Student: The target is a bacterial DUF1801 domain-containing protein, with this sequence: MALREIILEFDAEISEAWKYRMPFFLFRQKMFCYLWIDRKTRQPYIGIVEGGKLTHPALIRGSRARMKIIRIEPEKDIPIKTIYNVLEMAQRFYQ

The starting binder is a nanobody: EVQLVESGGGLVQAGGSLRLSCAASGFTSSRGKMTWYRQAPGKEREWVAAIYYFGVTFYADSVKGRFTISRDNSKNTVYLQMNSLKPEDTAVYYCNVKFKTGSGRALNYWGQGTQVTVSS

Co-folded model of the target and the binder:
Amino acid sequence: MALREIILEFDAEISEAWKYRMPFFLFRQKMFCYLWIDRKTRQPYIGIVEGGKLTHPALIRGSRARMKIIRIEPEKDIPIKTIYNVLEMAQRFYQ
Amino acid sequence: EVQLVESGGGLVQAGGSLRLSCAASGFTSSRGKMTWYRQAPGKEREWVAAIYYFGVTFYADSVKGRFTISRDNSKNTVYLQMNSLKPEDTAVYYCNVKFKTGSGRALNYWGQGTQVTVSS
């Protein structure tokens, strides 16, 4: 719940949609990021659609071809500044 | 109707301080980012600082450590505390807000600006 609100409040142009059985967030009508839960660890994460174009210590590629994720530790405070820093970098690839 | 009113500008000696305010009225649903920009004569408008609804802040390198942005969400007002002012900070300072209307459109609003002049 809190992660959804944090993402929506990043920029007024962000809208929420459901695609591929997960909540996606659109920026200027294009897929921007999404929220999912890692099936093995049960950790929530934010998927960054254009993450492959970014370098940031919080971004993890794993086995993904193009996207990167931010893992969210459920027992810790949500790292809002880190999330917004990554979202600021990502939005620059959208027109 | 959305209105942004900047205040707090003026003439100050180098090393001094000023506190700018930007009061926003007429919002329907926006809790988004509020931003300060500045423009010196003959220069392009420059981003200065931003604050998000949840209190996260970002600063341009040229002002980091000297300027502090804050907001009062109950009044839709953002503040810019400017300390250790330099002649290079002389500019018209503009407040910018982006908000989503009741129809879901995102609109981008600018204030008229407030002059800050720093003398040596």

Where does it sit on the target?

Tutor: The site combines helical residues, including I6, E9, F10, I80, K81, Y84, N85 and E88, with a loop carrying D11, A12 and E13. Numbering is sequential along each chain, with no antibody scheme. Every structure and outcome here is computed, and none is confirmed by experiment.

Student: What does G32A in the binder's CDR1 do?

Tutor: Predicted affinity decreases. G32 only grazes the target's E9, and the alanine variant has no reliable pose, so contacts don't explain the loss. The starting design remains the parent, the best so far on which each round builds.

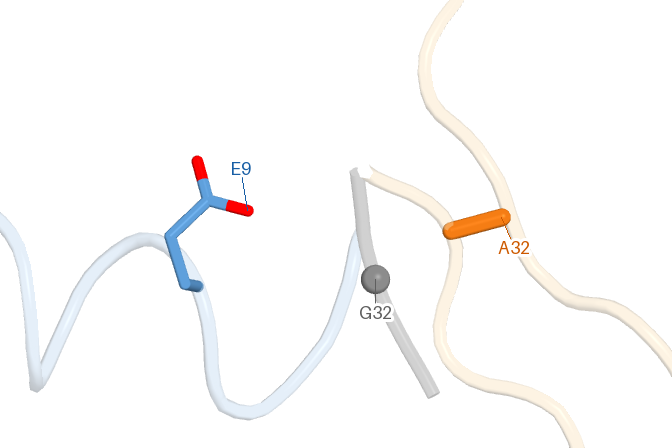
G32A is shown near target E9, with the old side chain gray, the new one orange and target residues blue. Each close-up shows one of several predicted models, with close polar atoms joined by dashes; the text goes by what most predictions agree on, which may be fewer bonds.

Student: What about G32E, K33R and V56W together?

Tutor: Predicted binding is about the same, so the parent stays. E32 makes no lasting contact. R33 keeps lysine's salt bridge to target E88, adds one to D11 and hydrogen-bonds to the F10 backbone. W56, like valine, rests on target I80, K81 and Y84. Meanwhile binder R31 loses target E9, and binder F54 loses target I6, so gains and losses may cancel.

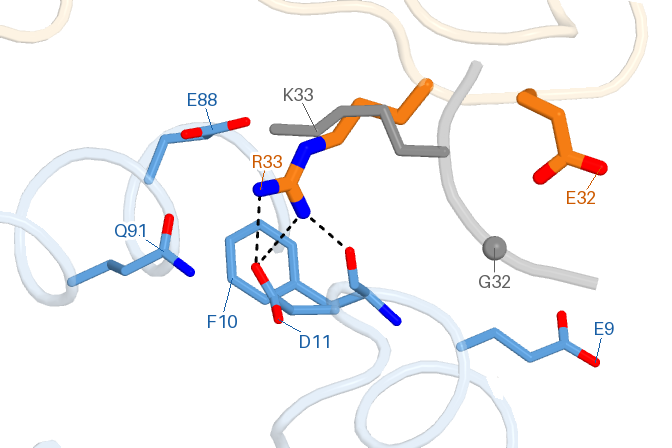
K33R and G32E are shown with target E9, F10, D11, E88 and Q91.

Student: And F54L in CDR2?

Tutor: Predicted affinity is essentially unchanged, and the parent is kept. Phenylalanine lies against target E5, I6, E9 and I80, while leucine reaches only I6 and E9. The ring's extra reach seems dispensable.

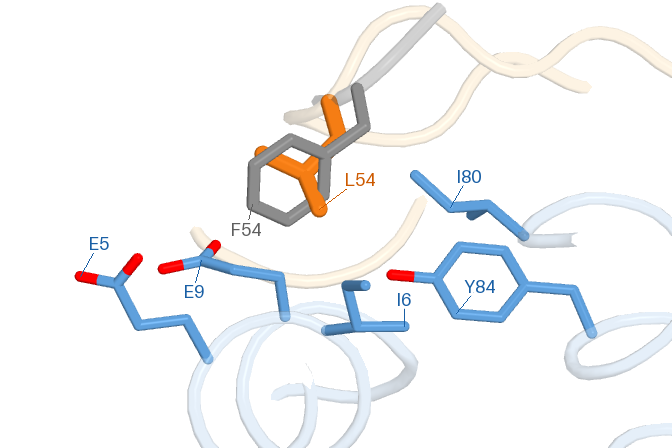
F54L is shown with target E5, I6, E9, I80 and Y84.

Student: How do S29V, G55D and T57K fare?

Tutor: They are expected to hurt and are dropped. Binder S29 and G55 have no stable contact, and T57 just brushes target K81. The variant cannot be placed confidently, and no single mutation can be blamed.

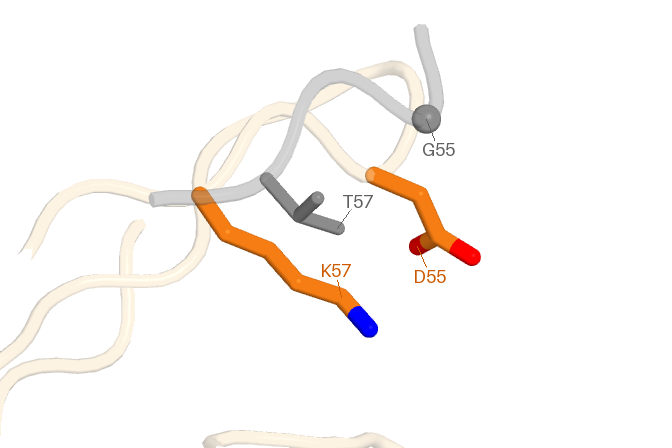
T57K and G55D are shown, with no target residue close enough to draw.

Student: What happens with Y53V, F54L and T57L?

Tutor: Predicted affinity increases, and this becomes the parent. V53 sits against target E9, which tyrosine only skimmed. L54 keeps target I6 and E9, and L57, like threonine, hardly reaches K81. Binder K33 gains a salt bridge to target D11, while binder R31 loses E9. Since F54L alone is neutral, the gain probably involves the other mutations or the combination.

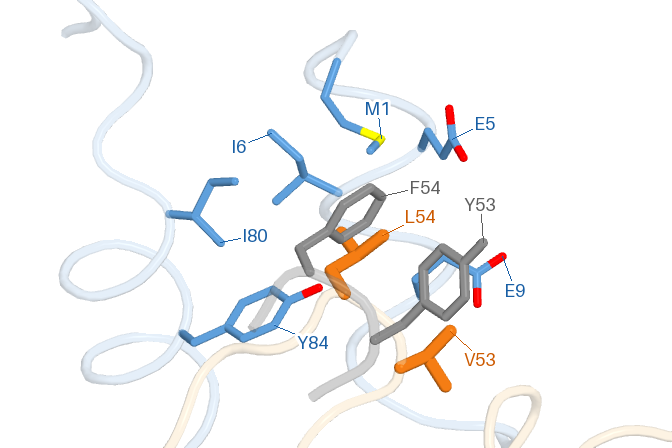
F54L and Y53V are shown with target residues including I6, E9, I80 and Y84.

Student: What does R105I in CDR3 do?

Tutor: Predicted binding holds level, and the parent stays. Neither side chain engages the target consistently, which may be why removing the charge matters little.

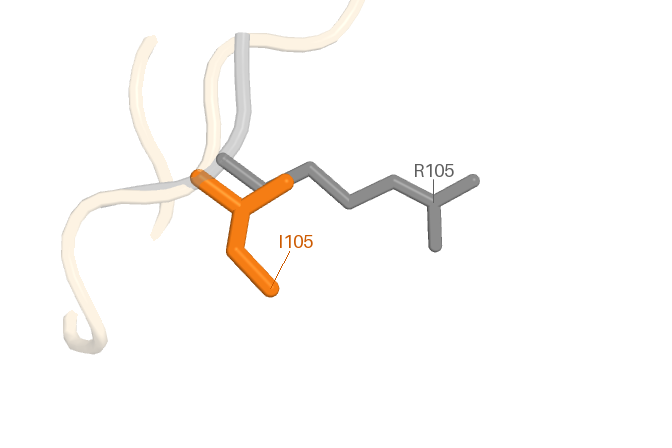
R105I is shown, with no target residue near enough to draw.

Student: And S29V, S103L and A106P?

Tutor: Predicted binding is stronger, so all three are carried forward. Binder positions 29 and 103 make no lasting contact before or after, and P106 lies on target A12 and E13 as alanine did. Proline may stiffen CDR3 in a useful shape, but the contacts don't explain the gain or single out a mutation.

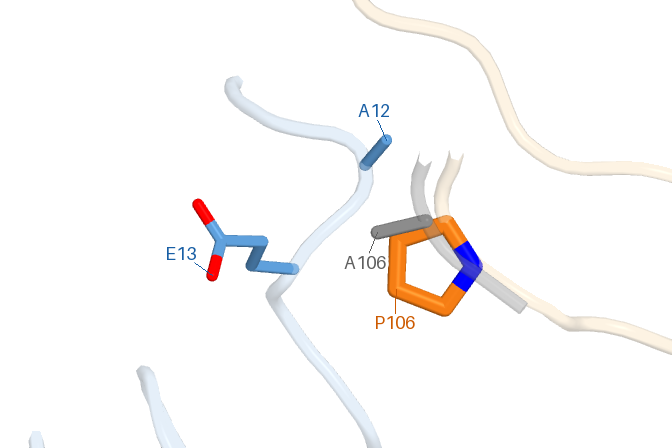
A106P is shown beside target A12 and E13.

Student: What about K33A?

Tutor: Predicted affinity decreases sharply, and the parent stands. Alanine loses the salt bridge to target D11 and offers no replacement. Binder Y52 also loses its hydrogen bond and packing with target E88, and binder K98 its packing with E13. The lysine appears to anchor the binder on this acidic surface.

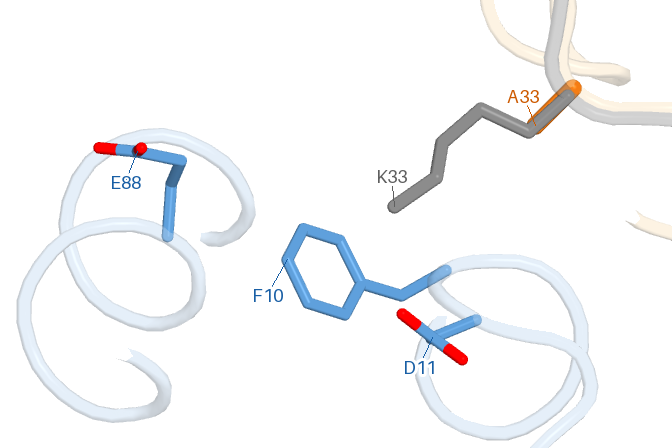
K33A is shown with target F10, D11 and E88.

Student: And K33Y?

Tutor: Predicted binding is much weaker, so lysine stays. No reliable pose emerges. Tyrosine is large and can hydrogen-bond, but it cannot form the salt bridge to target D11. With alanine's result and arginine's apparent tolerance, this suggests that positive charge is what counts.

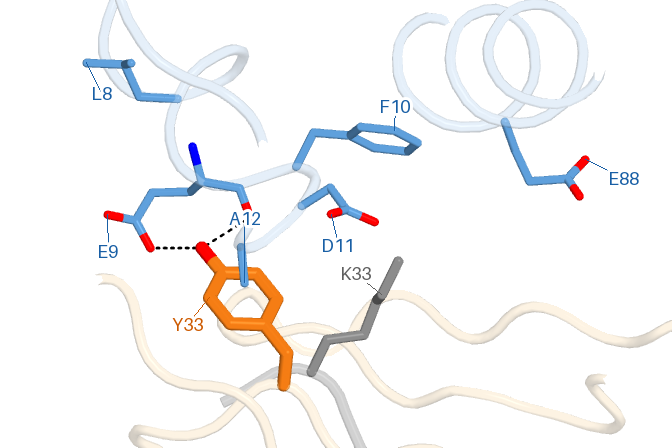
K33Y is shown with target residues including E9, F10, D11 and E88.

Student: How does P106M fare?

Tutor: It is expected to hurt, and proline is kept. Both residues contact target A12 and E13, so the contacts give no reason. Proline's constraint on the backbone is one possible advantage over flexible methionine.

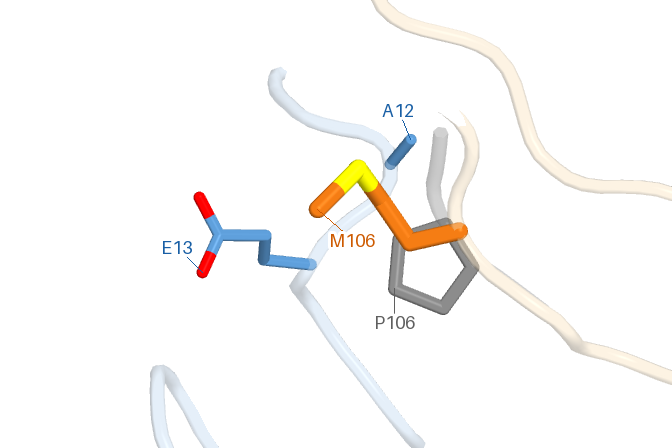
P106M is shown beside target A12 and E13.

Student: What comes of a round with Y52E, V53N and K98E?

Tutor: Predicted affinity decreases greatly, and the parent stays. There, Y52 contacts target F10, Y84 and E88, V53 now only grazes E9, and K98 forms salt bridges with target D11 and E13. The variant has no dependable pose. Two new glutamates facing acidic residues plausibly cause repulsion, though their effects aren't separated.

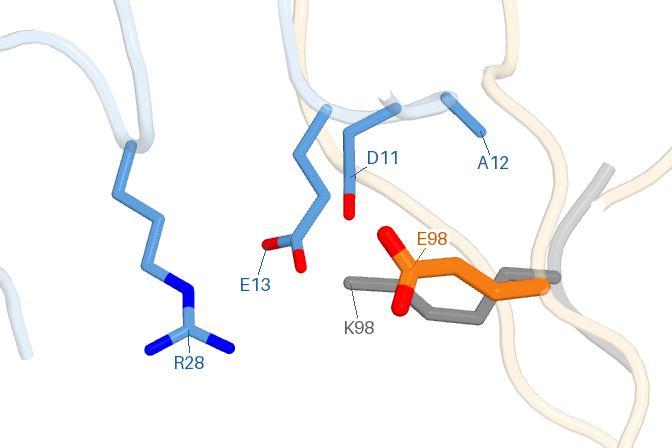
K98E is shown with target D11, A12, E13 and R28, with the variant laid onto the earlier design's pose.

Student: What about Y52H, L54V and F99Y?

Tutor: Predicted binding is far weaker, so none is kept. H52 retains target F10, Y84 and the hydrogen bond to E88, but not the packing against E88. V54 trades target I6 and E9 for Y84, and position 99 still just brushes A12. Binder V56 loses target I80, while binder K33 and W47 pick up Q91 and E88 respectively. CDR2 may be seated less well on the hydrophobic patch despite the new contacts.

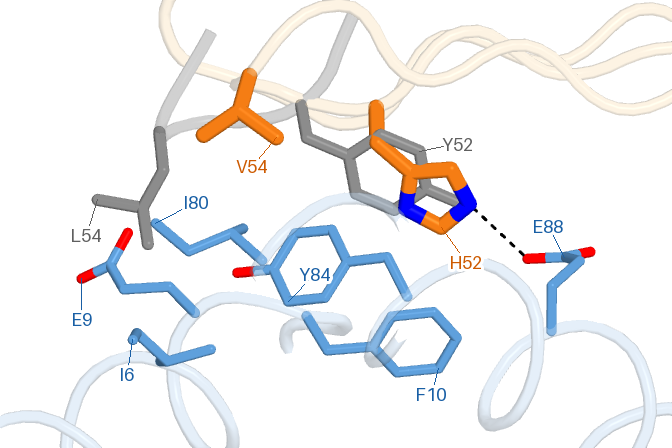
Y52H and L54V are shown with target I6, E9, F10, I80, Y84 and E88.

Student: And L54D, K98F and P106Q?

Tutor: These are expected to hurt badly and are discarded. With no trustworthy pose, the reasons are inferred. Aspartate brings a negative charge toward target I6 and E9, phenylalanine cannot form salt bridges with D11 and E13, and glutamine replaces the proline resting on A12 and E13.

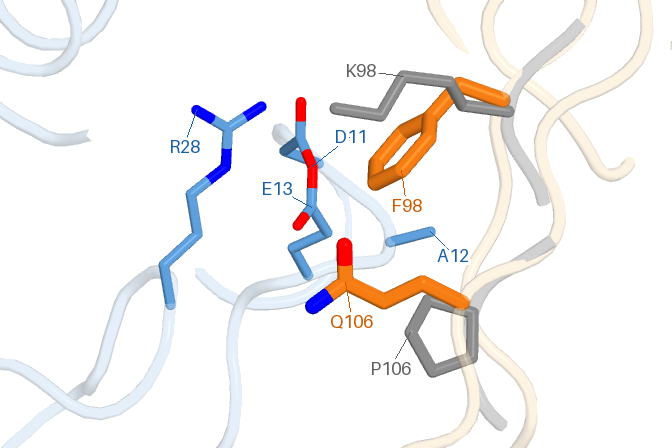
K98F and P106Q are shown with target D11, A12, E13 and R28, with the variant overlaid on the earlier design's pose.

Student: What do Y52L, L57F and F99G do?

Tutor: Predicted affinity decreases steeply, leaving the parent in place. The variant cannot be positioned reliably. Leucine lacks the hydroxyl that Y52 offers target E88. Binder L57 and F99 barely reach target K81 and A12, but glycine might loosen CDR3, so the cause stays open.

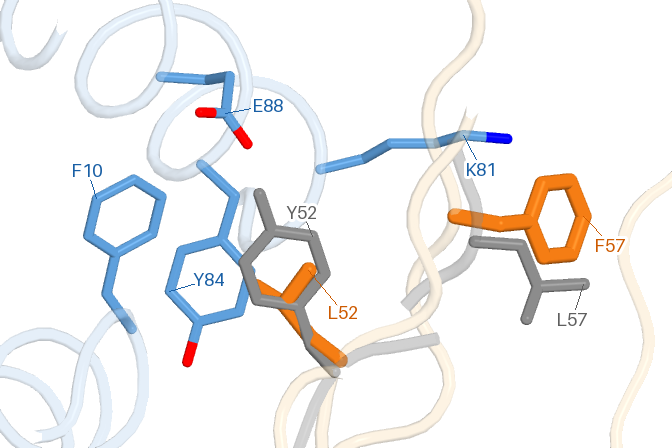
Y52L and L57F are shown with target F10, K81, Y84 and E88.

Student: How about Y52L, V56A and F58L?

Tutor: Predicted binding is much weaker, and the set is dropped. In the parent, all three residues touch target Y84, and between them they also cover F10, I80, K81, N85 and E88. Shrinking them together may strip away too much packing, but there is no convincing pose to check.

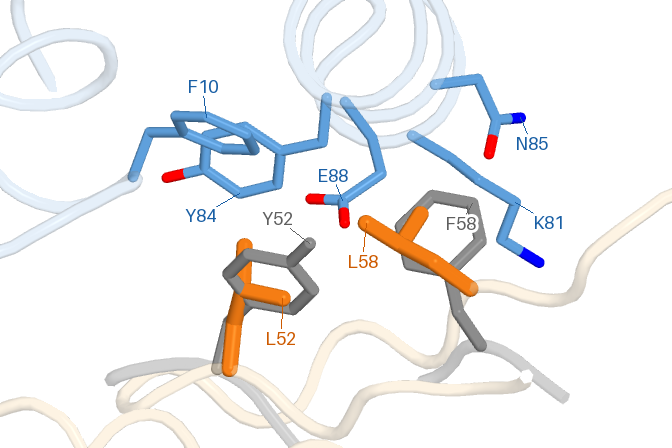
F58L and Y52L are shown with target F10, K81, Y84, N85 and E88.

Student: And Y52W, L54F and P106F?

Tutor: A large decrease in affinity is predicted, so the parent stays. W52 still lies on target F10 and Y84, but it loses E88 and hydrogen-bonds to the F10 backbone instead. F54 keeps target I6 and E9, and F106 keeps A12 and E13. Losing the E88 bond, the proline or both could be responsible.

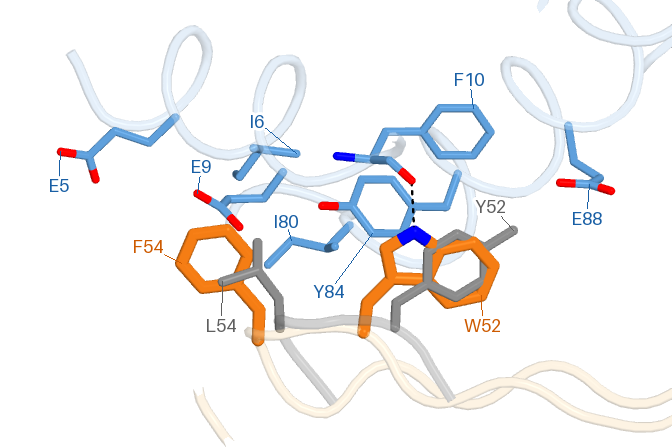
Y52W and L54F are shown with target residues including I6, E9, F10, Y84 and E88.

Student: What does F58L do alone?

Tutor: It is expected to help and gives the new parent. Leucine keeps phenylalanine's contacts with target K81, Y84 and N85. Binder framework residue W47 gains a hydrogen bond and packing with target E88, while binder Y52 and K98 lose packing with E88 and E13 respectively. The smaller side chain may let the framework settle closer. This mutation was also part of an unfavorable trio, so a group's result cannot be assigned to each member.

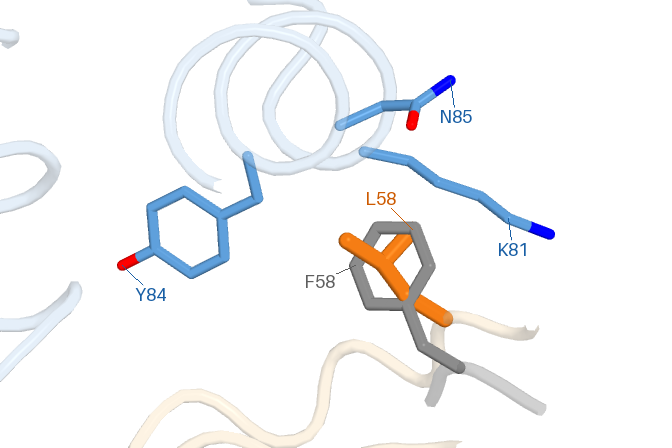
F58L is shown with target K81, Y84 and N85.

Student: What about Y52G, V56L and P106T?

Tutor: Predicted binding is far weaker, and the parent is retained. No dependable pose is found. Glycine removes the side chain that meets target F10, Y84 and E88. The other mutations alter residues facing target I80, K81 and Y84, and A12 and E13, so any of the three could contribute.

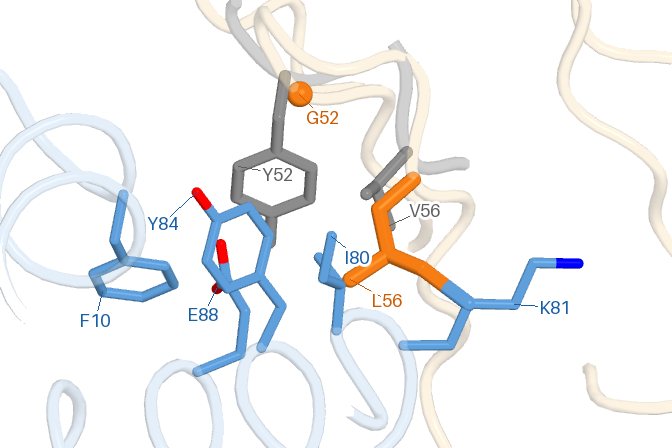
V56L and Y52G are shown with target F10, I80, K81, Y84 and E88.

Student: Which design is best overall?

Tutor: The one carrying S29V, Y53V, F54L, T57L, F58L, S103L and A106P. Its predicted binding is much stronger than the starting design's, and its interface is modelled with confidence. Its sequence is: EVQLVESGGGLVQAGGSLRLSCAASGFTVSRGKMTWYRQAPGKEREWVAAIYVLGVLLYADSVKGRFTISRDNSKNTVYLQMNSLKPEDTAVYYCNVKFKTGLGRPLNYWGQGTQVTVSS

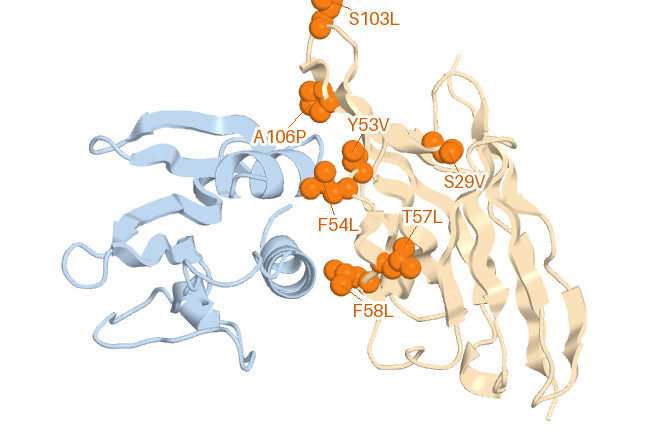
The whole final complex is shown with the target pale blue, the binder pale orange and the side chains that differ from the start as orange spheres.

Student: So what does this target want from a binder?

Tutor: The predictions favor positive charges facing its acidic residues. Binder K33 pairs with target D11 and E88, and binder K98 with D11 and E13, despite the target's R28 nearby. The case is firmest at 33, where mutations appear alone.

On the helices, they favor tyrosine at binder 52, covering target F10 and Y84 and hydrogen-bonding to E88, which binder W47 also engages. Every replacement of Y52 fares far worse, though always alongside other mutations. Moderate hydrophobic side chains suit its neighbors: L54 on target I6 and E9, V56 on I80, K81 and Y84, and L58 on K81, Y84 and N85. Along the target's loop, proline is favored at binder 106, while binder K100 touches A12 and hydrogen-bonds to the I14 backbone.

The predictions argue against removing the charge at 33 or swapping P106 for methionine. More tentatively, they discourage replacing Y52 or K98, or pointing acidic side chains at this already acidic site.